Designing a minibinder against a protein arginine phosphatase

The starting design is a 91-residue minibinder that lays two helices against its target, the low molecular weight protein arginine phosphatase of Halalkalibacter oceani.

Target: MDEQELIALSKKKILFVCTGNTCRSPMAEALLRSRAADVEVKSAGIHALPSMPASDGTRAILEEKAIAPDHTSQAVSADLLTWADLVLTMTRSHKEAIQLLFPETSEHVHTLKEFVDDESEEVDIADPIGGSLEDYRQTAKEIERCLDKLTHKLANL

Starting design: QEEREFERFDRELDREFDREIEEFKRQFEKYAKKFNKFAKSGKSDEDKEEKEELKERFLEAKQQFEEFKESMEKFREEIREKLEERRRRSQ

In silico complex, binder last:
Amino acid sequence: MDEQELIALSKKKILFVCTGNTCRSPMAEALLRSRAADVEVKSAGIHALPSMPASDGTRAILEEKAIAPDHTSQAVSADLLTWADLVLTMTRSHKEAIQLLFPETSEHVHTLKEFVDDESEEVDIADPIGGSLEDYRQTAKEIERCLDKLTHKLANL
Amino acid sequence: QEEREFERFDRELDREFDREIEEFKRQFEKYAKKFNKFAKSGKSDEDKEEKEELKERFLEAKQQFEEFKESMEKFREEIREKLEERRRRSQ
């Protein structure tokens, strides 16, 4: 096995999950991908229409950060859960839904905040859907704080 | 305590699903409003191509919304059935 094959085998595979895979989880996916070249990242929704773009708010935030807002939505599946080394949900209820629907393939599912030991009083990432651009910006800021902690934690694995 | 957690989970998921439906409805109504305004304008041949493209997006959004509503109702039922089954097994 050559060095390039060894490097590919060490790459962590991360799946972010929210409800519709258009607002929070695509934002987290794009933000992590822009921060960490040594991870492979995808996102999904516990109930998502296929092939939807990210919401206008998420696209606007990513464009403010000079990140291409390329996204097509997908539903959580057994294949995605098996692909992922780590599944990070936006909320506790998302985690519980995955555990209910896929009990045999959900042992590596955590909320993002719990996995990074976030100390905020809020246990869930705020849902900006239907809100203003400022609501999306606050959600992005919350996700970014968690991603900073996540990248440090992943580097120490 | 466990019964309260099941009720909380069910309510929180319903709330999130309702918000997704309302957002999709809002976007669909936005396209419908745009289409109605454009259909009334009576503009040039260039506008005909734009009108046809907007009509296609409107019909696609309408179809996606109807499919989403239908699949959401079935998904809510599936969640509740699995939650009830889990509750029975934990007794």

The binder's first helix runs past target Ser93, Glu96 and Arg24 to the loop residues Thr19 and Ile129. Its second helix covers the target loop bearing Ile46, His47 and Leu49, along with the helical pair Leu100 and Leu101. All structures and effects on binding here are computed, not measured. Mutated positions always belong to the binder, and the residues they touch to the target. Each mutant is built on, and compared with, the best design so far, called the incumbent.

1. Problem: Glu12 hydrogen-bonds to target Ser93 near Asp124, and Phe24 rests on Leu49. What do E12M and F24W do? Solution: Computed binding goes down sharply. Met12 touches Ser93 without the hydrogen bond, Trp24 finds no lasting partner, and binder Arg8, Leu13 and Phe17 lose packing. Either mutation could be unsettling the first helix.

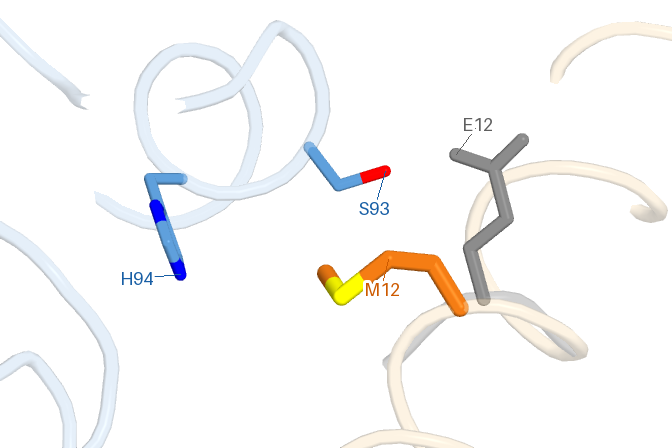
E12M beside target Ser93 and His94, with the old side chain gray, the new one orange and target residues blue. Each close-up shows one of several predicted models, with close polar atoms joined by dashes; only those that persist from model to model count as bonds in the text.

2. Problem: Phe9 covers target Ser93, Glu96, Ala97 and Leu100; Leu13 touches Ser93, Glu23 touches Ile129, and Ser71 hydrogen-bonds to His47. How do F9S, L13I, E23Q and S71A fare? Solution: The mutant comes out far behind in the prediction and cannot be placed reliably on the target. Removing both a broad ring and a hydrogen-bonding hydroxyl is a plausible cause.

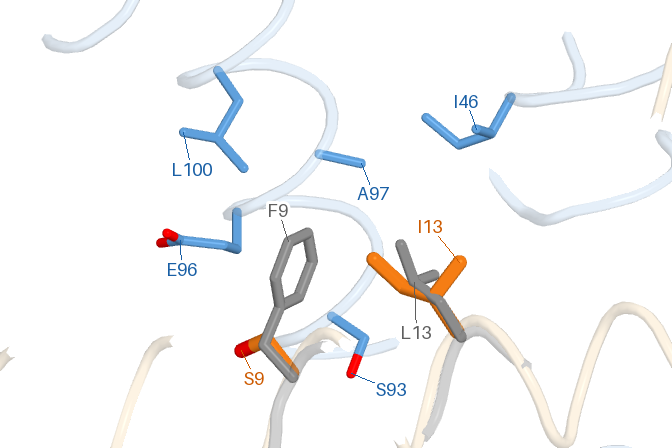
F9S and L13I with target Ile46, Ser93, Glu96, Ala97 and Leu100.

3. Problem: Glu16 hydrogen-bonds to target Thr19 and His94 and forms a salt bridge with Arg24. Arg19 pairs with Asp127 and touches Ile129, while Lys82 and Arg86 lie against Leu100, the lysine also reaching Leu101. What follows from E16S, R19W, K82Y and R86Q? Solution: They are predicted to impair binding severely, leaving no dependable binding geometry. Giving up two salt bridges may be responsible, though no mutation is isolated.

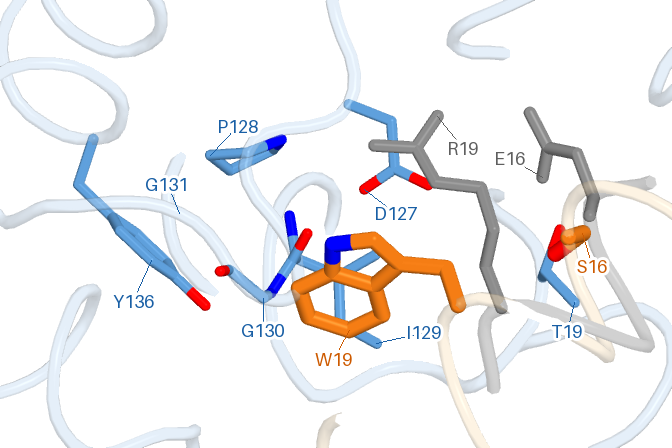
R19W and E16S, overlaid on the incumbent's pose, near target Thr19, Asp127 and Ile129.

4. Problem: Arg8 touches target Arg92, hydrogen-bonds to Ser93 and pairs with Glu96, beside the patch under Phe9. What is the effect of R8K and F9W? Solution: Computed binding goes down. Trp9 keeps the old ring's contacts and adds a hydrogen bond to the Ser93 backbone, but Lys8 is left only with the like charge of Arg92 nearby. Lysine probably cannot bridge two partners as arginine's branched tip does.

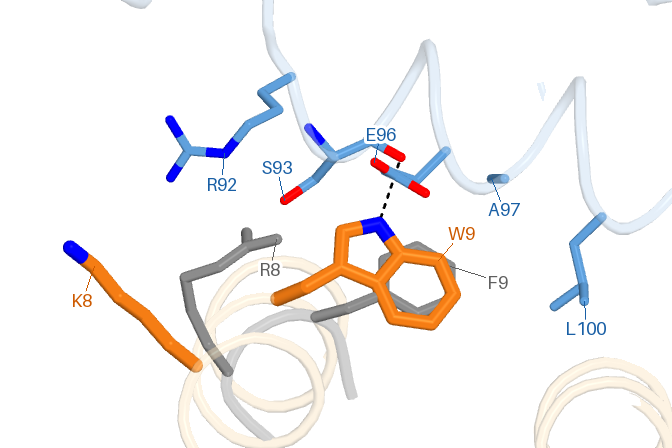
F9W and R8K against target Arg92, Ser93, Glu96 and Leu100.

5. Problem: Glu12 bonds to target Ser93 close to the like-charged Asp124, and Phe68 sits on His47 and Leu49. What happens with E12D and F68Y? Solution: The pair is predicted to improve binding, and this mutant becomes the incumbent. Tyr68 keeps the packing and hydrogen-bonds to the His47 backbone. Binder Gln64 and Glu67 now reach Leu49, with Gln64 also meeting Met52. Asp12 only grazes Ser93, and binder Glu16 loses its His94 bond. The added hydroxyl may anchor the loop, while the shorter acid may ease repulsion from Asp124.

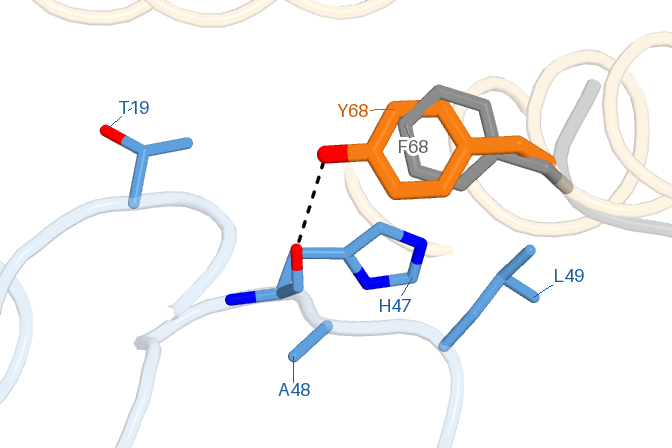
F68Y beside target His47, Ala48 and Leu49.

6. Problem: Glu20 lies against target Thr19 and Ile129, and Met72 meets His47 through packing and a backbone hydrogen bond. Where do E20N and M72W lead? Solution: This mutant comes out behind in the prediction. Trp72 retains His47 and reaches Thr19, but Asn20 hardly meets Ile129, and binder Phe17 loses Thr19. The shorter side chain may give up useful packing, or the bulky indole may displace its neighbours.

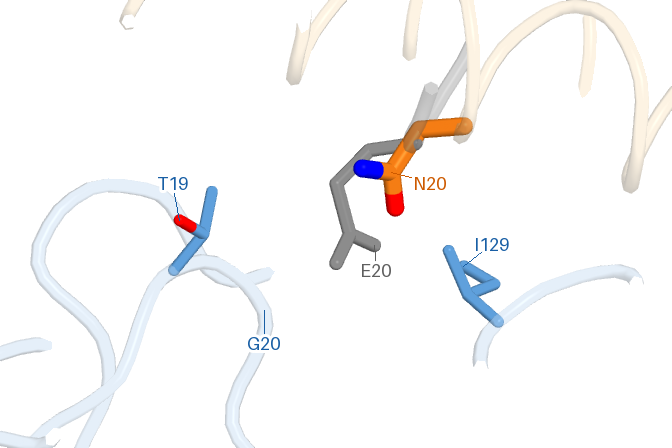
E20N near target Thr19, Gly20 and Ile129.

7. Problem: Phe9 spans the target patch from Ser93 to Leu100, Ser71 bonds to His47, Glu78 grazes Leu101, and Leu83 touches Leu100. What comes of F9M, S71T, E78L and L83Y? Solution: Computed binding goes up, and all four mutations enter the incumbent. Leu78 settles against Leu101, while Thr71 and Tyr83 preserve their predecessors' contacts. Met9 gives up Leu100, which binder Phe6 now touches. Replacing an acid with leucine beside a hydrophobic residue is a likely benefit, but the credit cannot be divided.

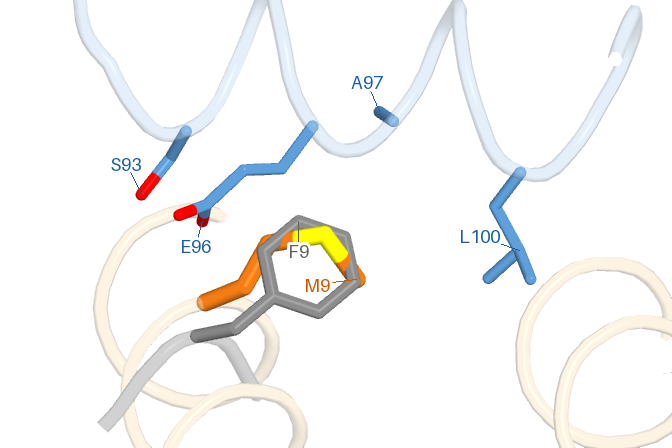
F9M over target Ser93, Glu96, Ala97 and Leu100.

8. Problem: Glu5 sits near target Glu96; Phe75 contacts Ile46, His47 and Leu101; Leu78 touches Leu101 and Arg86 touches Leu100. How do E5F, F75H, L78A and R86Y compare? Solution: The prediction puts them far behind. His75 hydrogen-bonds to His47 and the Ile46 backbone but loses packing with Ile46 and Leu101. Phe5 and Ala78 scarcely reach the target, and Tyr86 has no stable contact. New hydrogen bonds apparently do not repay the lost hydrophobic cover.

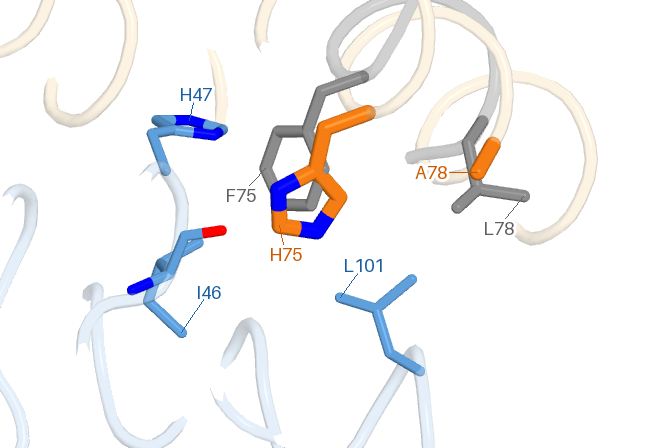
F75H and L78A with target Ile46, His47 and Leu101.

9. Problem: Met9 rests on target Ser93, Glu96 and Ala97, and Glu20 on Thr19 and Ile129, while Phe75 and Leu78 share Leu101. What do M9E, E20D, F75K and L78F bring? Solution: Computed binding falls steeply, and the binder's placement is too uncertain to read contacts. An acid facing Glu96 and a lysine on a hydrophobic patch are both plausible liabilities.

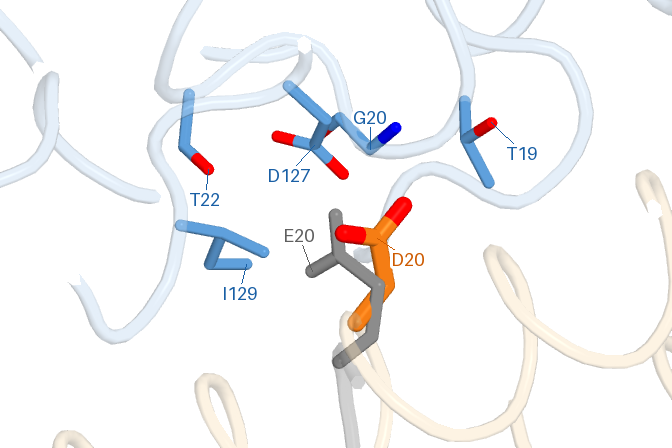
E20D among target Thr19, Gly20, Thr22, Asp127 and Ile129.

10. Problem: Arg19 now touches target Ile129, Phe24 covers Leu49 and Met52, Glu67 meets Leu49, and Lys82 meets Leu100. What results from R19E, F24V, E67Y and K82L? Solution: Together they are predicted to impair binding. Tyr67 keeps Leu49 and Leu82 adds Leu101, but Val24 loses Met52. Glu19 and binder Glu20 both sit near Asp127, so charge repulsion and reduced packing probably outweigh any gain.

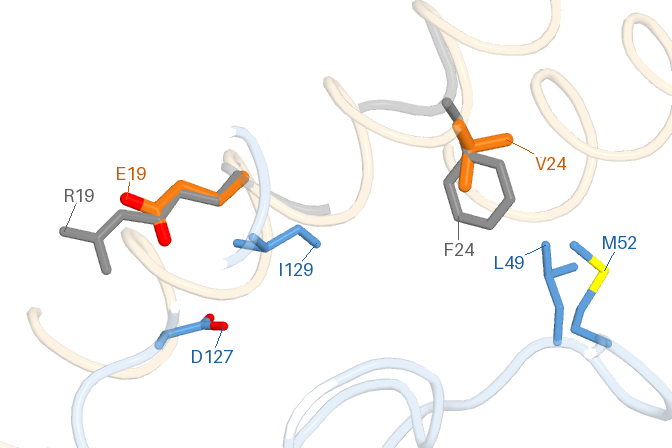
R19E and F24V with target Leu49, Met52, Asp127 and Ile129.

11. Problem: Arg8 bonds to target Ser93 and Glu96, Asp12 to Ser93, and Glu16 to Thr19, Arg24 and once more His94; Phe24 covers Leu49 and Met52. What about R8E, D12T, E16H and F24W? Solution: Computed binding goes down by a wide margin. Glu8 disengages, Thr12 only brushes Ser93, and Trp24 keeps just Met52. His16 touches Thr19 and Ile129 and bonds to Asp127, which seems a poor exchange for the polar network and its two salt bridges.

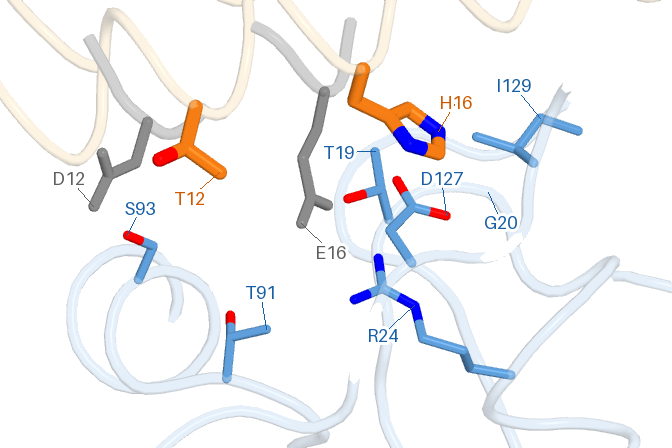
E16H and D12T near target Thr19, Arg24, Ser93 and Asp127.

12. Problem: Arg8 and Met9 both engage target Ser93 and Glu96, Glu67 touches Leu49, and Ile79 touches Leu101. How does a mutant with R8K, M9Q, E67R and I79F do? Solution: It comes out far behind in the prediction. Gln9 hydrogen-bonds to Ser93, Arg67 keeps Leu49, and Phe79 adds Ala97 and Leu100. However, Lys8 holds nothing consistently and binder Asp12 loses its Ser93 bond. As in mutant 4, suspicion falls on the missing arginine.

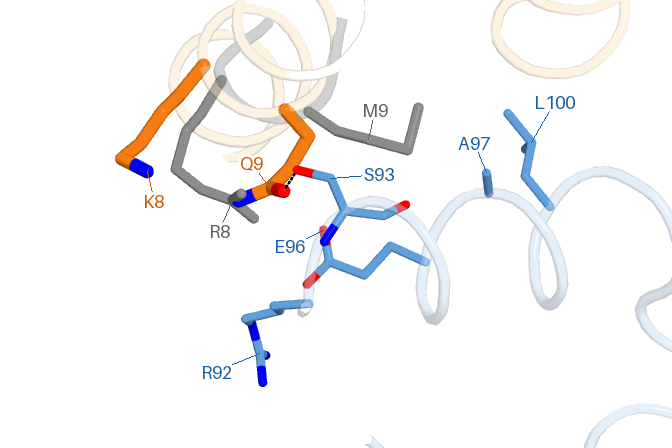
M9Q and R8K beside target Arg92, Ser93 and Glu96.

13. Problem: Binder Glu52 has no regular target partner, whereas Phe75 contacts Ile46, His47 and Leu101. What do E52K and F75L do? Solution: Computed binding is about unchanged, so the incumbent stays. Lys52 remains out of contact and Leu75 keeps all three partners, suggesting that position 75 needs hydrophobic bulk more than an aromatic ring.

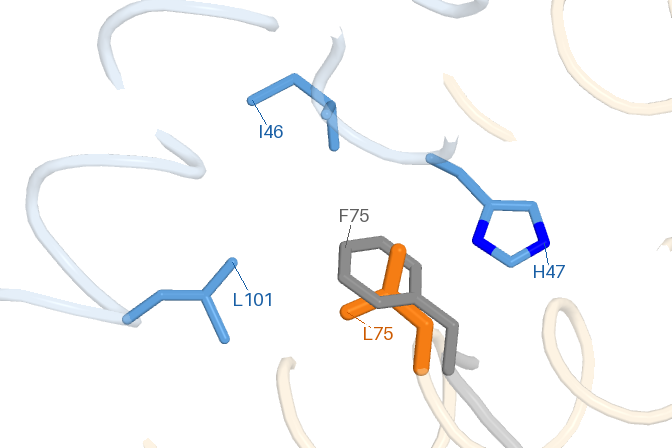
F75L against target Ile46, His47 and Leu101.

14. Problem: Gln64 lies on target Leu49 and Met52, and Ile79 on Leu101. What is the effect of Q64N and I79F? Solution: The prediction is roughly level, and neither is kept. Asn64 holds both contacts, while Phe79 adds Ala97 and Leu100 with no evident benefit. This makes I79F an unlikely sole cause of the drop in mutant 12.

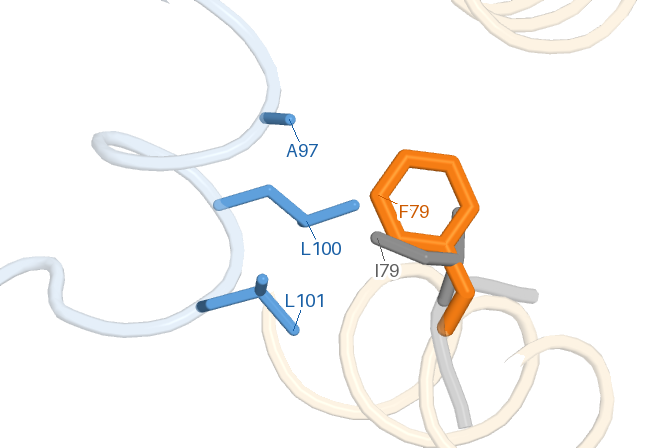
I79F beside target Ala97, Leu100 and Leu101.

15. Problem: Gln64 touches target Leu49 and Met52, and Thr71 hydrogen-bonds to His47. How do Q64N and T71S fare? Solution: Predicted binding stays much the same, and the incumbent is retained. Both smaller residues preserve these contacts, so the hydroxyl at position 71 probably matters more than threonine's methyl group.

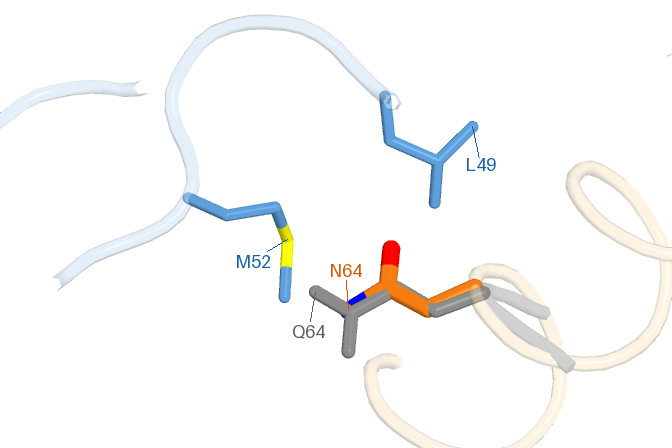
Q64N with target Leu49 and Met52.

The best design overall is mutant 7, which carries F9M, E12D, F68Y, S71T, E78L and L83Y and comes out far ahead of the start in the prediction, with a confidently modelled interface.

Final design: QEEREFERMDRDLDREFDREIEEFKRQFEKYAKKFNKFAKSGKSDEDKEEKEELKERFLEAKQQFEEYKETMEKFRELIREKYEERRRRSQ

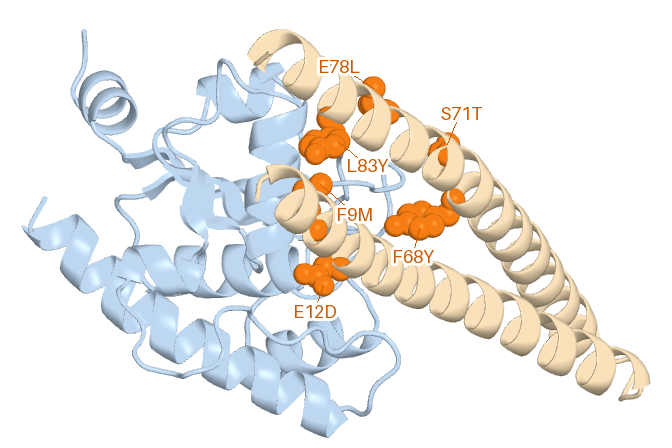
The final complex, with the target pale blue, the binder pale orange and side chains that differ from the start as orange spheres.

On the binder's first helix, the predictions favor a polar network: Arg8 for target Ser93 and Glu96, Asp12 for Ser93, and Glu16 for Thr19, Arg24 and His94. Around it they favor methionine or phenylalanine at position 9, glutamate's reach at 20, and phenylalanine at 24 for target Leu49 and Met52.

On the second helix, they favor tyrosine at 68 and a small hydroxyl residue at 71 to bond with target His47, plus hydrophobic side chains at 75, 78 and 79 to cover Leu101. Because mutations came in groups, these preferences are inferences. The predictions argue against replacing binder Arg8 or Glu16, adding acids near target Glu96 or Asp127, and putting a polar or charged side chain at binder position 75.